# Mutational analysis of a minibinder against a DUF6455 domain-containing protein

The target is a DUF6455 domain-containing protein from Phyllobacteriaceae.

Target sequence: MGYFKLLDRISNRADLMERMMRKLGVREAVTQMPDAPSVMRNATIRCVSCSHSKECASWLDAATAPAHAPGYCRNRELFEFVADA

Starting binder sequence: DSERLKRLIRFLRKMRKFAKKVKKYGLKSPEAQKEFISLIYELIDIYENNGKDEIAKMIKDILKEAQKDDKKFELMMKVFIILFSVFGMDLLQ

A model of the two together, with the target as the first chain:
Amino acid sequence: MGYFKLLDRISNRADLMERMMRKLGVREAVTQMPDAPSVMRNATIRCVSCSHSKECASWLDAATAPAHAPGYCRNRELFEFVADA
Amino acid sequence: DSERLKRLIRFLRKMRKFAKKVKKYGLKSPEAQKEFISLIYELIDIYENNGKDEIAKMIKDILKEAQKDDKKFELMMKVFIILFSVFGMDLLQ
């Protein structure tokens, strides 16, 4: 069933994004933005369309207190924005 | 129009009720699952009344398959929360 493969991809990418935000220490800052639900939904959609999920998962396993998301991360600008605020 | 607004308000009310049931009883609870089914039928009705019959059929097919398998049902609920949820922030906290 093709639909459940897509649903599984969406769920997996939401989990990766959550891990990224926690690893970068920006989860609370993102959730406190004005219109945070839209910000979170759009960030998840960017993550669903990303072709670097395996590389992202490996980076998350290895990184220790990183200052920045990897260069390929489509949410890099969002995360840097909230870290500077 | 007035009928579209009534359907949207009813959908939003059902979304809030679903979020409350998940928070109180858990995602896998019969209470949350029953409310989720009601919410999905409301969404289907909205798409059918906006000329989106193919999307409505897709959602019907997904729900039918999800009702056969607890893991698929839970996945459908999780993704719905992710994609539609102004209220997902409440569920994550």

All structures here are computed, and every effect on binding is a prediction drawn from them, not a measurement.

1. The mutation K71E reverses the charge of Lys71, a residue in binder helix 4 that has no stable contact with the target. By the model, the variant is about as likely to bind as the starting design, which remains the baseline. Glu71 also stays off the target, while binder Ser85 gains a contact with target Pro37 and binder Leu83 loses one with target Ile10. Charge at this position appears to matter little.

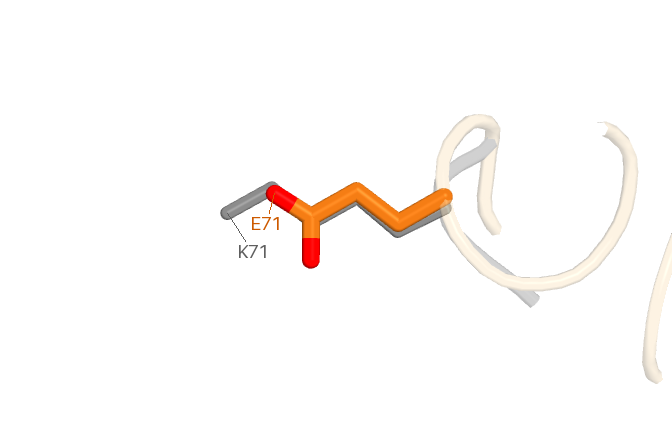
Close-up of K71E, with the old side chain in gray and the new one in orange; target residues, blue in these views, are here too distant to be drawn. Throughout, dashed lines are the polar contacts of just the one model drawn; the text follows the consensus of the predictions, so the two can differ.

2. V79Y places a tyrosine in binder helix 4, where Val79 rests against target Leu7 and Ile10. The modelled interface deteriorates sharply, and valine is retained. The variant cannot be placed on the target with confidence, so its contacts are unknown. A plausible explanation is that this hydrophobic site fits a compact side chain and has no room for a large ring with a polar hydroxyl.

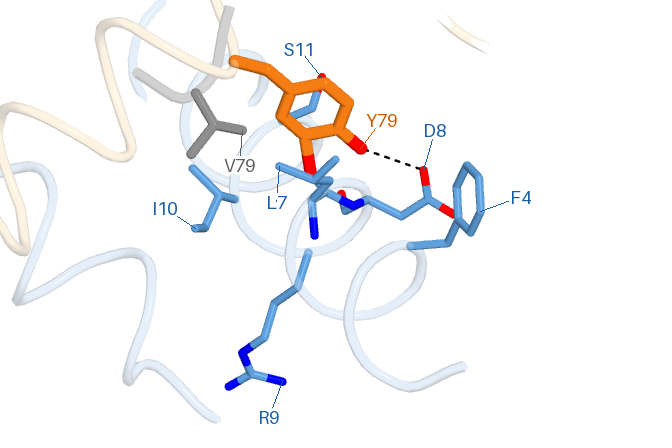
V79Y with target residues Phe4, Leu7, Asp8, Arg9, Ile10 and Ser11.

3. In binder helix 1, F18L substitutes a smaller aliphatic side chain for Phe18, which makes no consistent target contact. The model finds this variant more likely to bind, and it becomes the baseline. Leu18 does not engage the target either. Binder Val79 gains a contact with target Ser11, while binder Ile82 and Leu83 lose theirs with target Ala14 and Ile10, respectively. These shifts do not explain the gain, which may arise from packing within the binder.

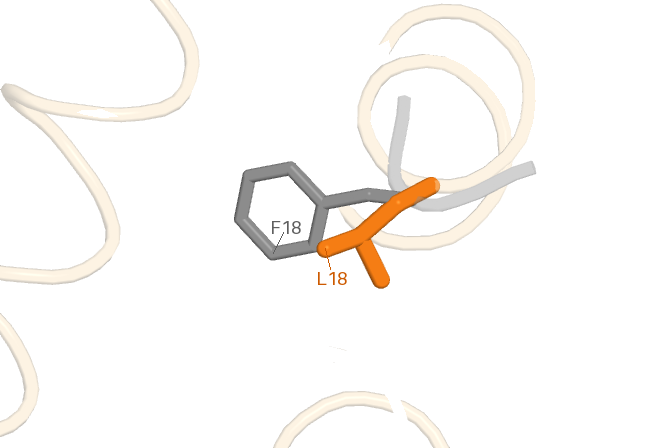
F18L, with the old binder laid onto the new pose and no target residue near enough to draw.

4. K78S shortens Lys78 in binder helix 4. The lysine lies against target Ser11, forms a hydrogen bond to it and makes a salt bridge with target Asp15. Binding becomes less likely in the model, so the mutation is discarded. Ser78 only grazes target Ser11, and both polar interactions disappear. Serine can form hydrogen bonds, but it probably lacks the reach needed here, and it has no charge to pair with the aspartate.

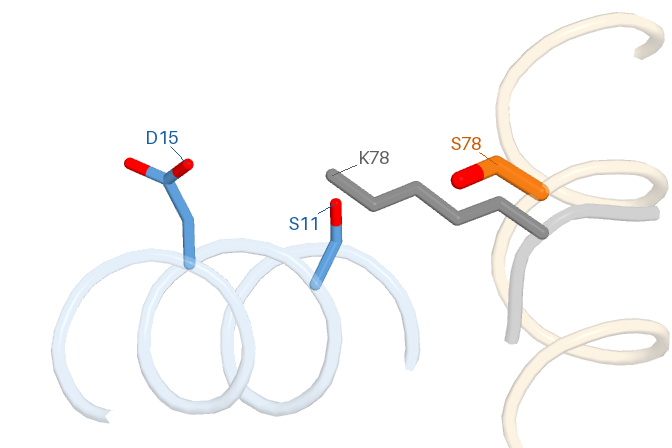
K78S beside target Ser11 and Asp15.

5. Glu65 in binder helix 3 lies against target Phe4, and E65L replaces it with leucine. The modelled interface deteriorates, and the baseline keeps its glutamate. Leu65 still meets target Phe4, and binder Ile82 regains its contact with target Ala14, so the contacts leave the decline unexplained. A more hydrophobic neighbor for an aromatic ring is evidently no guarantee of a better prediction.

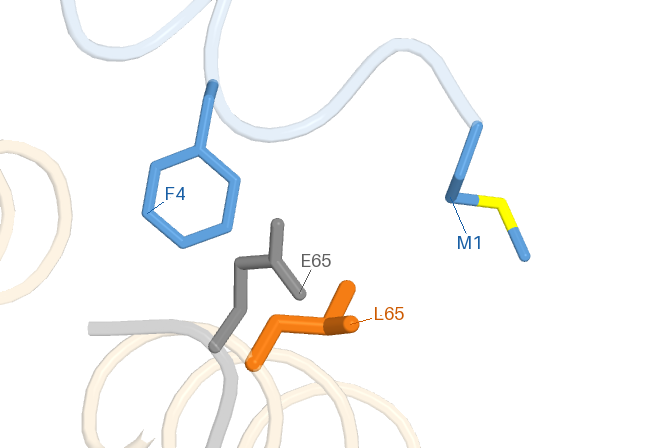
E65L with target Met1 and Phe4.

6. V86W greatly enlarges Val86, which sits in binder helix 4 against target Met40 and Arg41. The predicted likelihood of binding is essentially unchanged, and the baseline stands. Trp86 keeps the contact with target Met40 but loses that with Arg41. This part of the interface seems to have room for a bulky ring without offering it any additional partner.

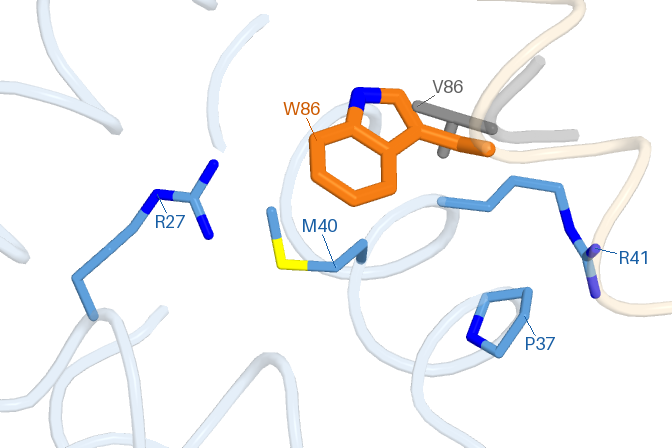
V86W among target residues Arg27, Pro37, Met40 and Arg41.

7. S85K introduces a long, positively charged side chain at Ser85 of binder helix 4, which has no stable target contact in the baseline. The modelled interface improves, and S85K is carried forward with F18L. Lys85 finds no lasting partner on the target, but binder Ile82 now meets target Ala14 and binder Val86 reaches target Thr44. The benefit may therefore be indirect, perhaps because lysine favors a helix more than serine does and helps to seat its neighbors.

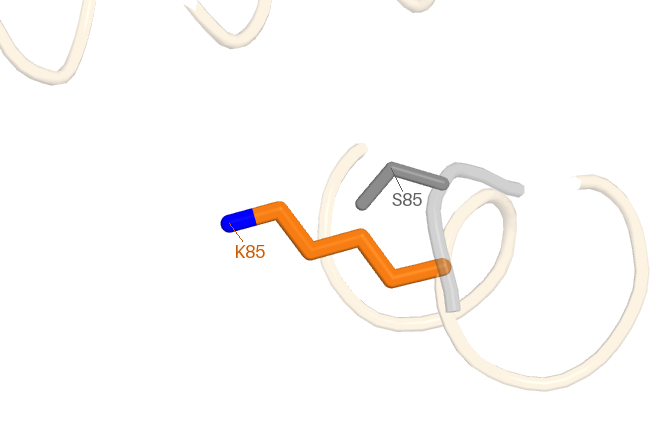
The S85K site, with no target residue within drawing distance.

8. Leu75 of binder helix 4 contacts target Leu7 and Asp8, and L75Y exchanges it for tyrosine. This variant is far less likely to bind, by the model, and is set aside. No reliable bound arrangement emerges. As at binder position 79, a rigid aromatic ring may be unable to fit where an aliphatic side chain lies close against target Leu7.

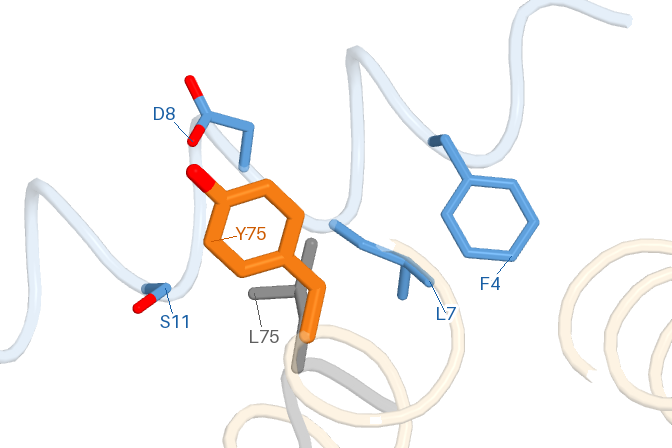
L75Y with target Phe4, Leu7, Asp8 and Ser11.

9. Two charge reversals are combined, E3K in binder helix 1 and K71E in helix 4. Neither original residue has a persistent contact with the target. The modelled interface is about as good as before, and neither mutation is kept. Lys3 and Glu71 likewise lack target partners, which probably accounts for the indifference and agrees with the result for K71E alone.

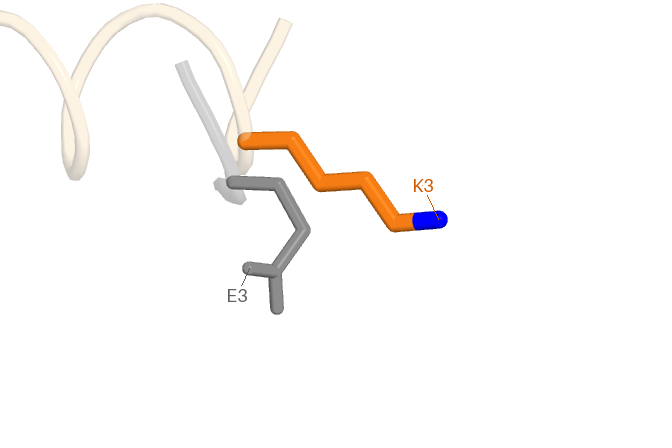
Close-up of E3K, where no target residue is near enough to appear.

10. S29D adds a negative charge at Ser29, a binder loop residue without a regular target contact. The model rates binding as about equally likely, leaving the baseline in place. Asp29 also remains clear of the target. Serine and aspartate are both small, polar and common in loops, which may be why the exchange is tolerated.

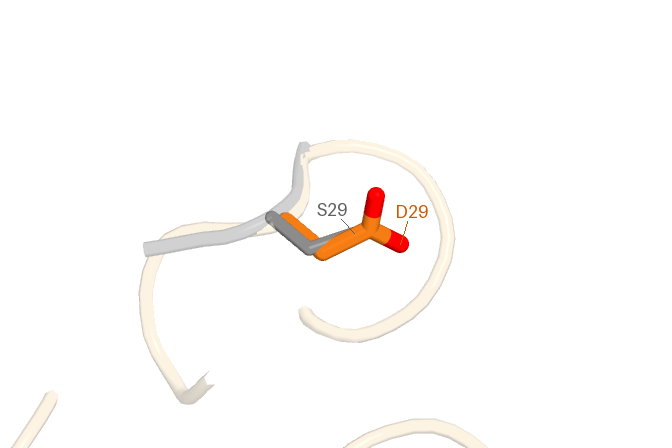
The S29D site, too far from the target for any of its residues to be drawn.

11. I62F in binder helix 3 is paired with Q93W at the binder's C-terminus. Ile62 sits against target Tyr3 and Phe4, whereas Gln93 only brushes target Pro37. The modelled interface deteriorates markedly, and both mutations are dropped. Phe62 keeps both aromatic partners and adds target Leu7, while Trp93 has no stable target contact. The ring at position 62 might crowd the interface, or the terminal tryptophan might be unfavorably exposed, but the two effects cannot be separated. An added contact does not by itself signal a better design.

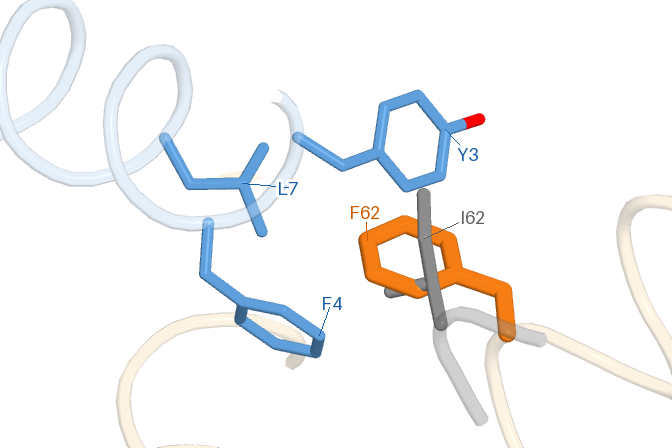
I62F with target Tyr3, Phe4 and Leu7.

12. E3K now appears alone, reversing the charge of Glu3 in binder helix 1, which does not engage the target. Predicted binding stays about level, and the baseline is unchanged. Lys3 forms no lasting target contact. Together with variant 9, this suggests that the position accepts either charge.

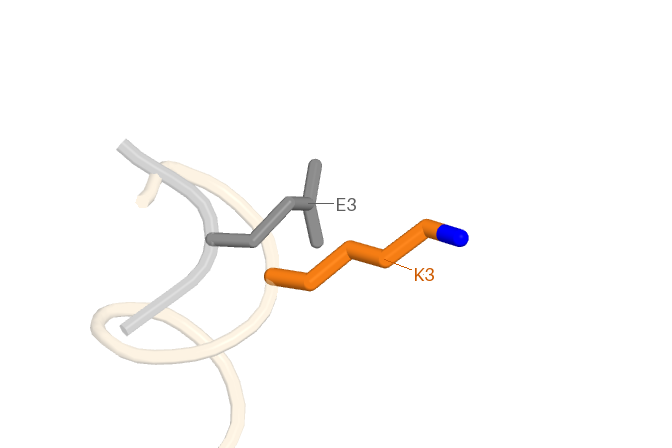
E3K in close-up, with no target residue close enough to show.

13. E65V puts a short, branched side chain in place of Glu65, the binder helix 3 residue that adjoins target Phe4. The variant is neither more nor less likely to bind, by the model, and glutamate stays. Val65 preserves the contact with target Phe4. Since valine is tolerated, loss of charge alone is unlikely to explain the decline with leucine. Side-chain shape may matter, although the two mutations are made on different baselines.

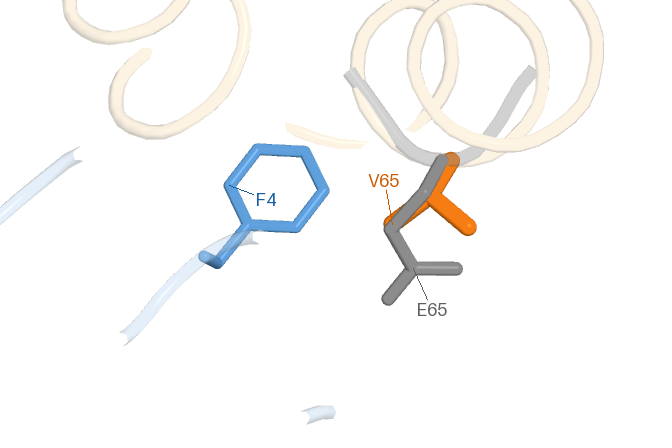
E65V next to target Phe4.

14. E74K and I82F both alter binder helix 4, where Glu74 has no consistent target contact and Ile82 touches target Ala14. The modelled interface improves, and the pair joins F18L and S85K in the baseline. Lys74 stays off the target, but Phe82 contacts target Ile10, Ala14 and Thr44, spanning two helical segments. Binder Leu83 regains target Ile10, and binder Phe87 meets target Ile45. In exchange, binder Val86 loses target Thr44, and binder Lys78 no longer packs against target Ser11, though their hydrogen bond persists. The phenyl ring plausibly fills a space that isoleucine leaves open, but neither mutation is tested alone, so the gain belongs to the pair.

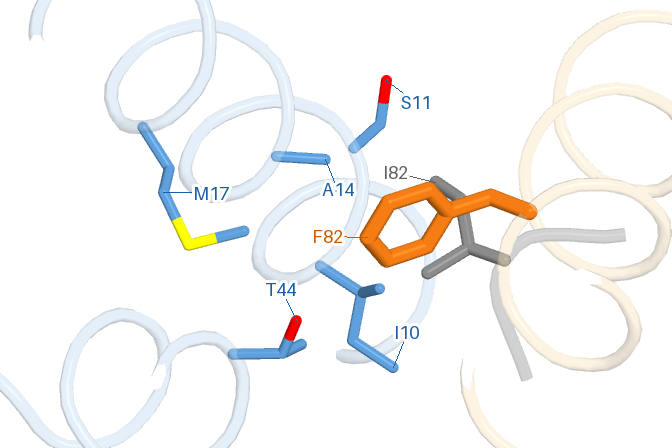
I82F among target residues Ile10, Ser11, Ala14, Met17 and Thr44.

15. L75P introduces proline into binder helix 4 at Leu75, which lies against target Leu7 and Asp8. By the model, binding becomes much less likely, and leucine is kept. The prediction yields no trustworthy placement of the binder. Proline lacks a backbone amide hydrogen and may distort the helix. Because tyrosine also fares badly here, the shared cause may be the loss of leucine's particular fit against the target.

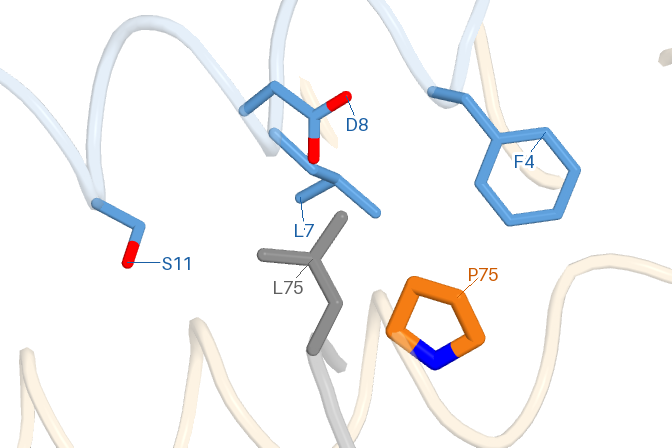
L75P alongside target Phe4, Leu7, Asp8 and Ser11.

16. A32V in binder helix 2 is combined with K71E in helix 4, and neither Ala32 nor Lys71 has a stable target contact. The modelled interface deteriorates, so the baseline holds. Val32 and Glu71 also lack target partners, and the contacts offer no explanation. The earlier tolerance of K71E casts suspicion on valine, which is bulkier than alanine and less suited to helices. However, A32V is not tested alone, and K71E could behave differently on this baseline.

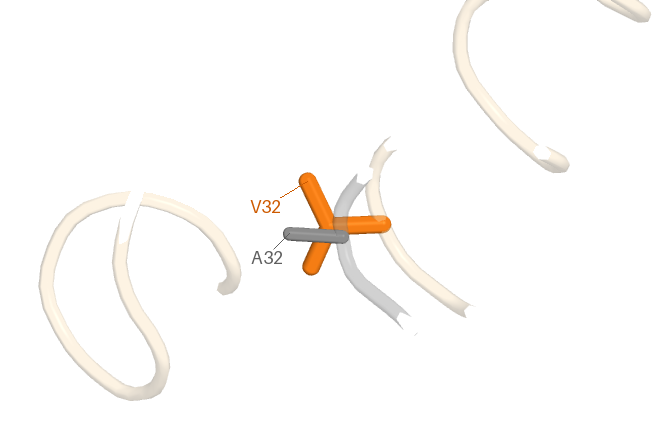
The A32V site, with no target residue in drawing range.

17. D61W and A66Y bring two large aromatic side chains into binder helix 3. In the baseline, Asp61 makes only glancing contact with target Tyr3, as does Ala66 with target Phe4. The model judges the variant far less likely to bind, and it is not adopted. Its position on the target is too uncertain for contacts to be assigned. One or both rings may collide with the target or disturb the binder's own packing, since a light contact need not imply free space.

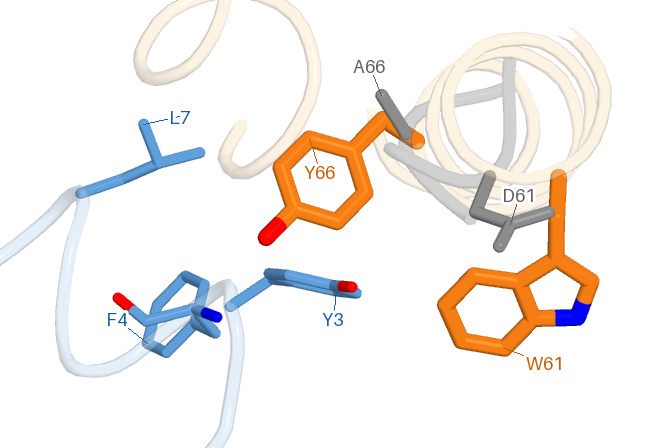
A66Y and D61W with target Tyr3, Phe4 and Leu7.

The best design overall is variant 14, which carries F18L, E74K, I82F and S85K. By the model it is far more likely to bind than the starting design, and its interface is predicted with confidence.

Final binder sequence: DSERLKRLIRFLRKMRKLAKKVKKYGLKSPEAQKEFISLIYELIDIYENNGKDEIAKMIKDILKEAQKDDKKFKLMMKVFIFLFKVFGMDLLQ

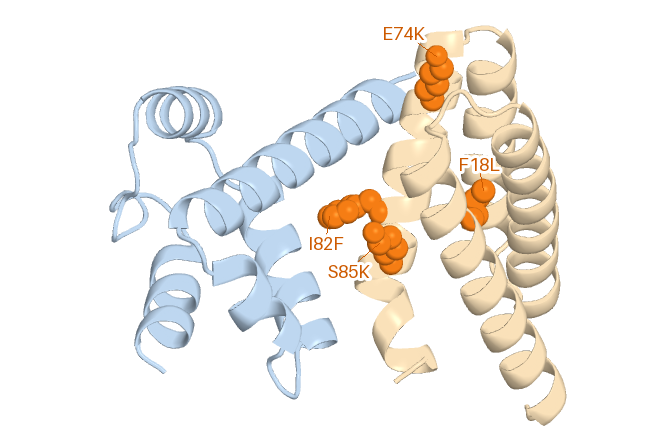
The whole final complex, with the target in pale blue, the binder in pale orange and the side chains that differ from the start as orange spheres.

For this target, the predictions favor a largely hydrophobic binder face built from helices 3 and 4. Binder Met58 and Ile62 cover target Tyr3, while binder Ile62, Glu65 and Lys72 surround target Phe4. Aliphatic side chains are favored at binder Leu75, against target Leu7 and Asp8, and at binder Val79, against target Leu7, Ile10 and Ser11. Further along, an aromatic residue fits at binder position 82, at least in the company of Lys74, and reaches target Ile10, Ala14 and Thr44. Binder Leu83, Val86 and Phe87 extend the nonpolar surface over target Ile10, Arg41 and Ile45.

Complementary charges accompany this packing. The predictions favor a long, positive side chain at binder position 78, where lysine pairs with target Asp15 and forms a hydrogen bond to target Ser11. Binder Asp90 makes a salt bridge with target Arg41, although no variant tests its importance. Leu18 and Lys85 in the binder are also favored, apparently through indirect effects.

The predictions argue against tyrosine at binder position 75 or 79, proline at 75, serine at 78 and leucine at 65. They also disfavor the pairs I62F with Q93W, D61W with A66Y, and A32V with K71E, while single charge changes at binder positions 3, 29 and 71 offer no predicted advantage. Above all, they favor keeping the close aliphatic fit around target Leu7 and reserving larger side chains for the later turns of helix 4.